# Side-chain replacements in a minibinder against an iron complex transport protein

The target is the iron complex transport system substrate-binding protein from Sphingobacterium.

Target sequence: MIQLKHYTAIANELQESEPEKFELLEEEINIIIHKLKFIHIENRPMVEIVDLSNPTADPTYIEEISEIAGAQNNPLVKEPENTEILIFINDNPAFLGTLPDLLNDQYNDYKAVKNNNIFIVQKPEFAKHKEDFLLDTEIFAEIIQSKYFVYGHEGKHWIKFDL

Starting minibinder sequence: DRRFEGLSPRKRRIFEAFDRWEGEVARPLFMGLYLKFKAAMKAAGGKEDKARVKSRYEEKTARLSREINAAEREFERAMA

The predicted pose of the binder on its target:
């Protein structure tokens, strides 16, 4: 699916109101899309995204930025045996302490857990503000397509949880 | 930052101070506990040792969480 409804709405609004921000958004999003266009869908990772923020973000927004960032699938559909990357959205620093039990209790059968591909997005208000569309997409691109993207968000906006 | 919009100058200062404390104090403390946990798990020799390391990590993070929660309640009262 290449319908980018959220991106298109945000880009159209910015083009009218803030043309310099529009040009940056368009340029950077097009770079992401261009770098990934030669990766066949079957070679993109299977991703699951678990939104633990309160209130949760719009699931269609999360789906769209994950697709731009190079996920194979709808990351809100649970496929434990096929999920290669598991991403938790939680900006509470205490989550580091509760995550081991959560993984053992609810995610023990996940391919991503067995392969130690577990990530935490800790940016406050992730996927909740259209002004952050580019930043939120970059965060997912660094996690999902780490071979192709380095923006320097690791440590600040996301971390890998290693056991 | 959008989270600051509509706040009085006093409430903005309180929010900014708490946000800085979370990022510069609370988060590094949890990361420090996690890094020690990760090192201890790597050094653990068997299942019983790993269970003890996990239990100790849970105890330490729960204690830190209670301290952080107290700070969060103070922030909430100040923002009321």
């Amino acid at each position: 699916m290449i319908q980018l409804k959220h991106y298109t709405a945000i880009a159209n609004e910015l083009q009218e109101s803030e043309p310099e921000k529009f040009e940056l958004l368009e340029e950077e999003i097009n770079i992401i899309i261009h770098k990934l266009k030669f990766i066949h869908i079957e070679n993109r990772p299977m991703v699951e995204i678990v939104d633990l923020s309160n209130p949760t973000a719009d699931p269609t927004y999360i789906e769209e930025i994950s697709e731009i960032a190079g996920a194979q699938n709808n990351p809100l559909v649970k496929e434990p045996e096929n999920t290669e990357i598991l991403i938790f959205i939680n900006d509470n620093p205490a989550f580091l302490g509760t995550l081991p039990d959560l993984l053992n209790d609810q995610y023990n059968d996940y391919k991503a857990v067995k392969n130690n591909n577990i990530f935490i997005v800790q940016k406050p208000e992730f996927a909740k503000h259209k002004e952050d569309f580019l930043l939120d997409t970059e965060i997912f691109a660094e996690i999902i397509q780490s071979k192709y993207f380095v923006y320097g968000h690791e440590g600040k906006h996301w971390i890998k949880f290693d056991l | 930052d959008r989270r600051f919009e509509g706040l009085s100058p006093r409430k903005r200062r309180i929010f900014e101070a708490f946000d800085r404390w979370e990022g510069e104090v609370a988060r590094p403390l949890f990361m420090g506990l996690y890094l020690k946990f990760k090192a201890a798990m790597k050094a653990a020799g068997g299942k019983e040792d790993k269970a003890r390391v996990k239990s100790r990590y849970e105890e330490k993070t729960a204690r830190l969480s209670r301290e952080i929660n107290a700070a969060e309640r103070e922030f909430e009262r100040a923002m009321a």

All structures and outcomes here are computed rather than measured, with each effect judged by comparing predicted interfaces.

## Trial 1

What does E58R, a charge reversal in the binder's second helix, do to the starting design?

Result: E58R is predicted to bind much more tightly. Binder Glu58 sits near the equally negative target Asp101, whereas Arg58 forms a salt bridge with it. Turning repulsion into attraction probably explains the gain. This variant becomes the parent, the best design so far and the basis for the next trial.

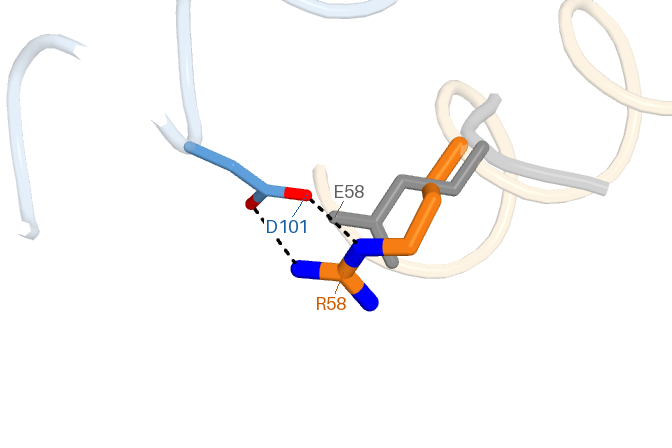
E58R beside target Asp101, with the old side chain gray, the new one orange and the target residue blue. Throughout, dashed lines are the polar contacts of just the one model drawn; some don't hold up in repeat predictions, and the text doesn't count them.

## Trial 2

How does T61L, a larger side chain in the same helix, compare with the parent?

Result: Computed binding goes down sharply with T61L. Binder Thr61 rests against target Gly97, while the leucine variant cannot be placed reliably on the target. Glycine allows a close approach, so leucine may be too bulky, though no dependable contacts confirm this. Thr61 stays.

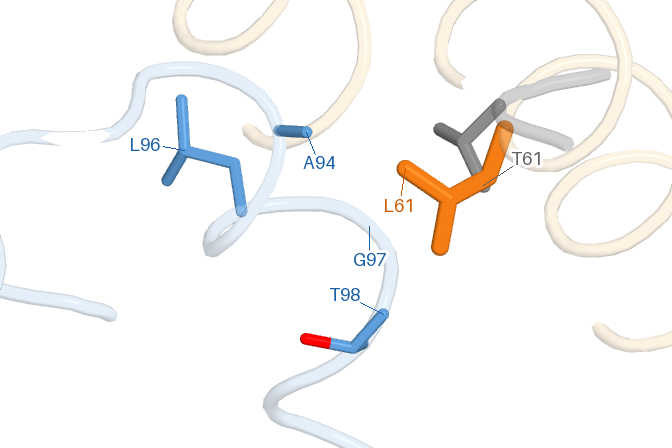
T61L laid onto the parent's pose, with target Ala94, Leu96, Gly97 and Thr98.

## Trial 3

What happens when I68F puts an aromatic ring farther along the second helix?

Result: Predicted affinity increases with I68F. Binder Ile68 has no consistent target contact, but Phe68 lies against target Pro93. Aromatic faces pair well with proline rings, a likely source of the benefit. I68F joins the parent.

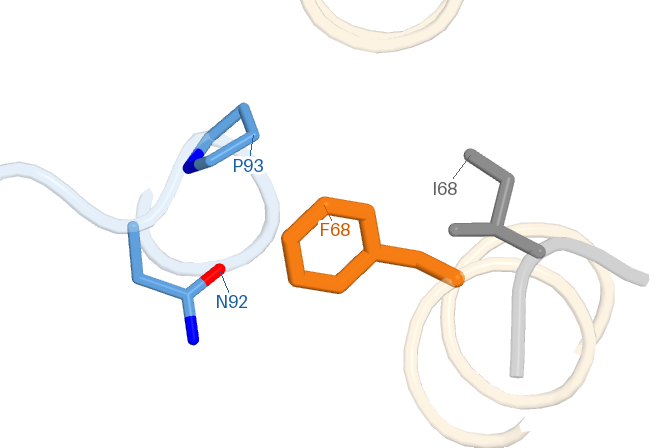
I68F with target Asn92 and Pro93.

## Trial 4

Does K38R, exchanging positive side chains in the binder's first helix, matter?

Result: K38R leaves computed binding about the same. Both side chains touch target Asp162 and form a salt bridge with it, suggesting that either source of positive charge serves. The parent keeps Lys38.

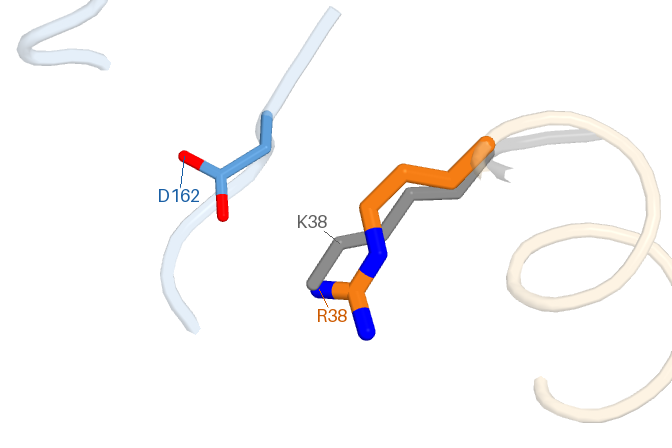
K38R with target Asp162.

## Trial 5

What is the effect of F37I, which trades a ring for a branched side chain in the first helix?

Result: Predicted affinity is essentially unchanged by F37I. In this parent, Phe37 contacts target Pro100, while Ile37 only grazes target Leu163. Binder Tyr34 and Tyr57 gain contact with Leu163, but the binder's Lys38 salt bridge and Tyr57's packing against target Leu96 disappear. These shifts may offset one another. Phe37 stays.

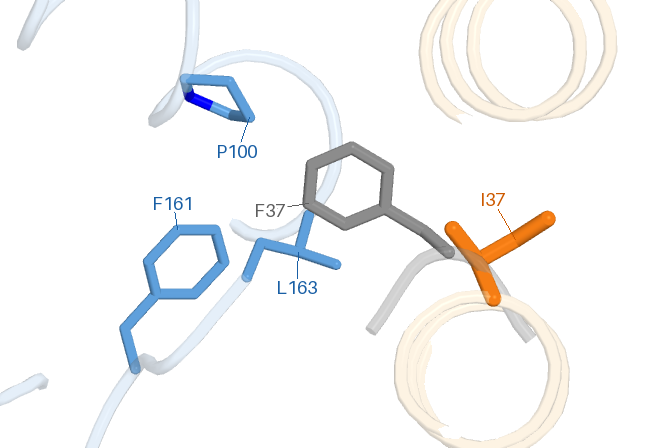
F37I with target Pro100, Phe161 and Leu163.

## Trial 6

How does the binder fare with F4T/K54L, in its N-terminal loop and second helix respectively?

Result: F4T/K54L is predicted to bind better. Binder Leu54 makes a nonpolar contact with target Pro100, whereas Lys54 has no regular partner on the target. Neither does Phe4 or Thr4. The new packing is a plausible explanation, but the two replacements are not tested separately. Both enter the parent.

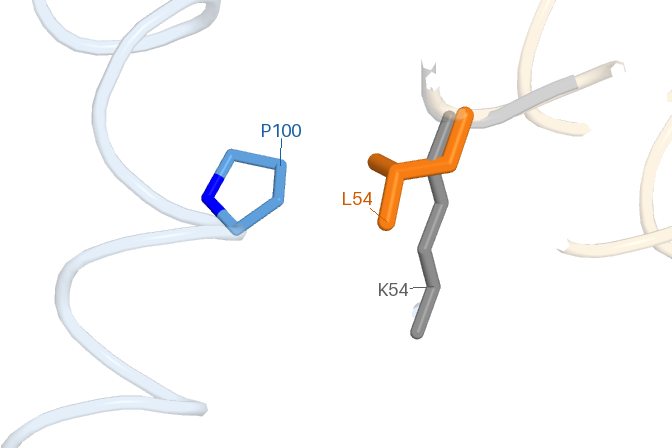
K54L with target Pro100.

## Trial 7

What follows from R2Y in the binder's N-terminal loop?

Result: R2Y is predicted to bind about as well as the parent. Binder Arg2 touches target His129 and forms a salt bridge with Asp132, but lies near the target's positive Lys123. Tyr2 instead packs against target Glu125, His129 and Asp132, hydrogen bonding to the last. Added contact and relief from repulsion may balance the lost salt bridge. Arg2 remains.

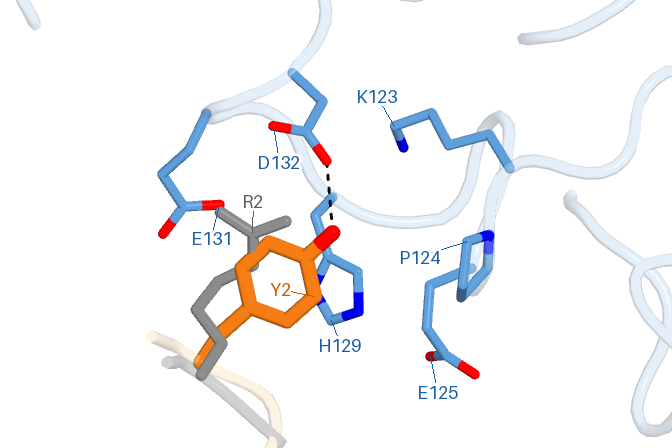
R2Y with target residues including Lys123, Glu125, His129 and Asp132.

## Trial 8

F30L places a smaller hydrophobic side chain in the first helix. What is the outcome?

Result: F30L is predicted to bind much more weakly. Binder Phe30 covers target Pro93 and Ala94, while leucine reaches only Pro93. Binder Tyr34 also loses target Leu96, although Phe68 gains target Asn92. The broad, flat ring seems to fit this patch in a way leucine cannot. Phe30 is retained.

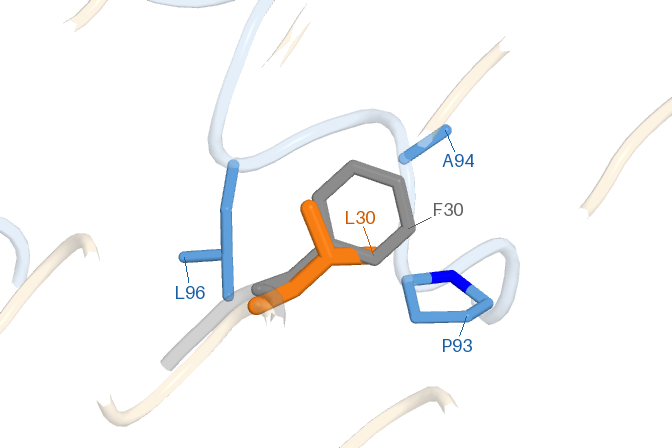
F30L with target Pro93, Ala94 and Leu96.

## Trial 9

What does R27D, a charge reversal in the first helix, do?

Result: Predicted affinity decreases with R27D. Binder Arg27 lies against target Pro93 and Gln122, and hydrogen bonds to Gln122 and the backbone of target Asp91. Asp27 keeps only the Pro93 contact, presumably because it is short and lacks side-chain hydrogen bond donors. A new salt bridge from binder Arg2 to target Glu131 apparently cannot compensate. Arg27 stays.

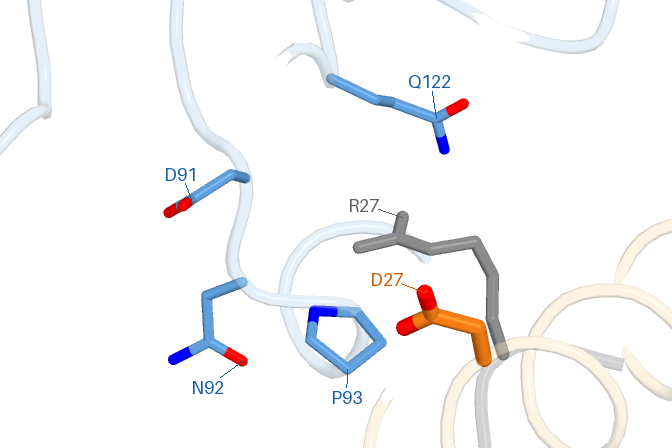
R27D with target Asp91, Asn92, Pro93 and Gln122.

## Trial 10

How does R27F, a nonpolar ring at the same position, compare with the parent?

Result: R27F is predicted to bind worse. Binder Phe27 preserves the packing against target Pro93 and Gln122 but loses the hydrogen bonds, and binder Arg2 again pairs with target Glu131. Packing alone appears insufficient here, so the parent is unchanged.

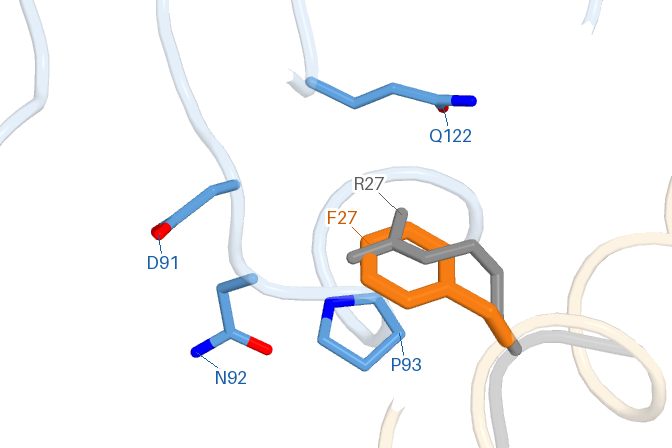
R27F with target Asp91, Asn92, Pro93 and Gln122.

## Trial 11

What happens when Y57V puts a short, branched side chain in the second helix?

Result: Computed binding goes down steeply with Y57V. Binder Tyr57 spans target Leu96, Gly97 and Pro100 and hydrogen bonds to the Leu96 backbone. Valine, probably too short, makes no lasting target contact. Binder Tyr34 and Leu54 also lose Leu96 and Pro100 respectively, suggesting that the tyrosine supports nearby packing. The parent keeps Tyr57.

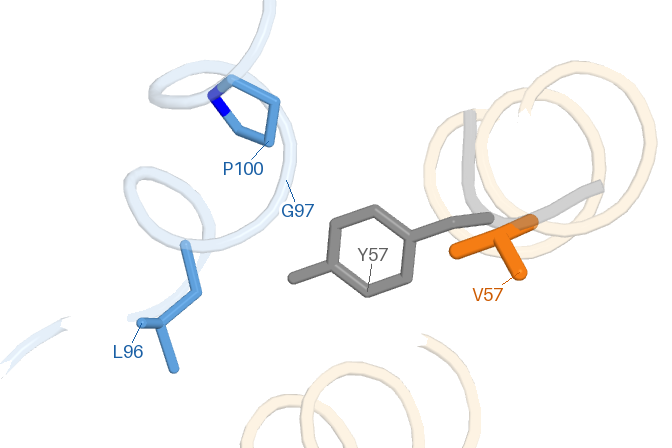
Y57V with target Leu96, Gly97 and Pro100.

## Trial 12

What is the effect of R27Y/R58A, which replaces an arginine in each helix?

Result: R27Y/R58A is predicted to bind more weakly. Binder Tyr27 retains packing against target Pro93 and Gln122 and a hydrogen bond to Gln122, but lacks the bond to the Asp91 backbone. Binder Ala58 loses the salt bridge to target Asp101, while Phe68 gains target Asn92. Either loss could contribute, and their shares cannot be separated. Neither replacement is kept.

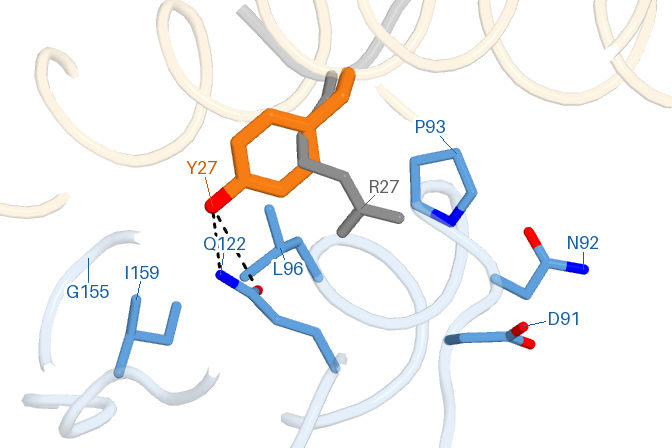
R27Y with target residues including Asp91, Pro93 and Gln122.

## Trial 13

How does Y57L/E72L, which adds two leucines to the second helix, fare?

Result: Predicted affinity decreases greatly with Y57L/E72L. Binder Leu57 still touches target Pro100 but loses Leu96, Gly97 and the backbone hydrogen bond. Binder Leu72 lacks Glu72's faint contact with target Asn92. Elsewhere, binder Glu22 loses target Pro93 and Phe68 gains Asn92. Given Y57V, losing the tyrosine is a plausible cause, though E72L may contribute. Both replacements are dropped.

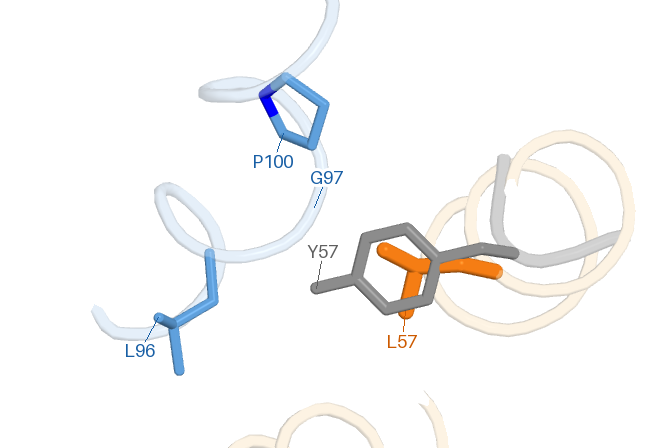
Y57L with target Leu96, Gly97 and Pro100.

## Trial 14

What does F30V do in the first helix?

Result: F30V is predicted to bind far worse. Binder Val30 touches target Leu96 instead of Pro93 and Ala94. Binder Ala26 and Phe68 pick up Pro93 and Ala94 respectively, while Tyr57 loses its packing against Leu96. As with leucine, a smaller hydrophobic group seems a poor substitute for the ring. Phe30 stays.

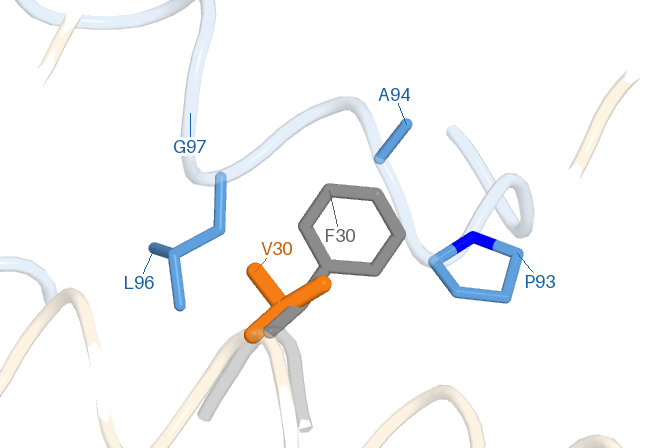
F30V with target Pro93, Ala94, Leu96 and Gly97.

## Trial 15

Y57T places a hydroxyl on a shorter side chain in the second helix. What follows?

Result: Y57T is predicted to bind much more weakly. Binder Thr57 maintains neither tyrosine's packing against target Leu96, Gly97 and Pro100 nor its hydrogen bond. Binder Leu54 loses Pro100, although Met31 gains Leu96. A hydroxyl seems of little use without the ring's reach, and the parent stands.

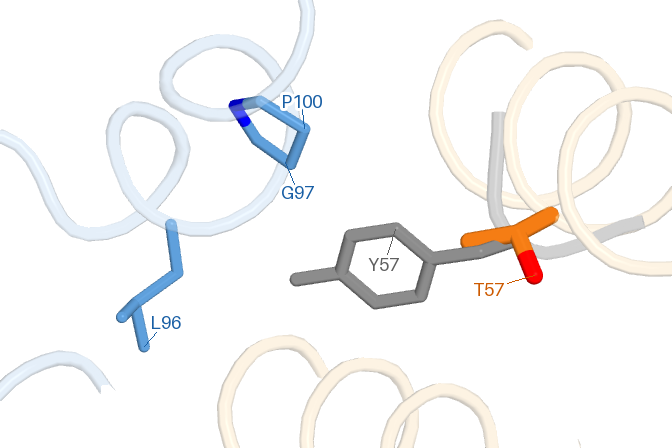
Y57T with target Leu96, Gly97 and Pro100.

## What this target wants from a binder

The best design carries F4T/K54L/E58R/I68F and is predicted to bind much more tightly than the start.

Final sequence: DRRTEGLSPRKRRIFEAFDRWEGEVARPLFMGLYLKFKAAMKAAGGKEDKARVLSRYREKTARLSREFNAAEREFERAMA

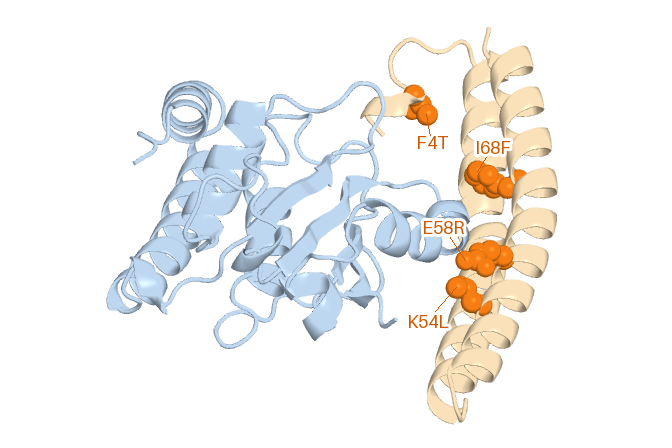
The final complex, with the target pale blue, the binder pale orange and side chains that differ from the start as orange spheres.

The predictions favor aromatic side chains along the target's helical stretch from Pro93 to Pro100: binder Phe30 over Pro93 and Ala94, Phe68 against Pro93, and Tyr57 across Leu96, Gly97 and Pro100 with its backbone hydrogen bond. They also favor arginine at binder position 58, opposite target Asp101, and at position 27, where it hydrogen bonds to target Asp91 and Gln122. Binder Leu54 against target Pro100 may help, though it is tested only alongside Thr4.

The binder tolerates R2Y, F37I and K38R with little predicted change. The predictions disfavor smaller side chains at binder positions 30 and 57, a negative charge at 58, loss of hydrogen bonding at 27, and leucine's bulk at 61, opposite target Gly97.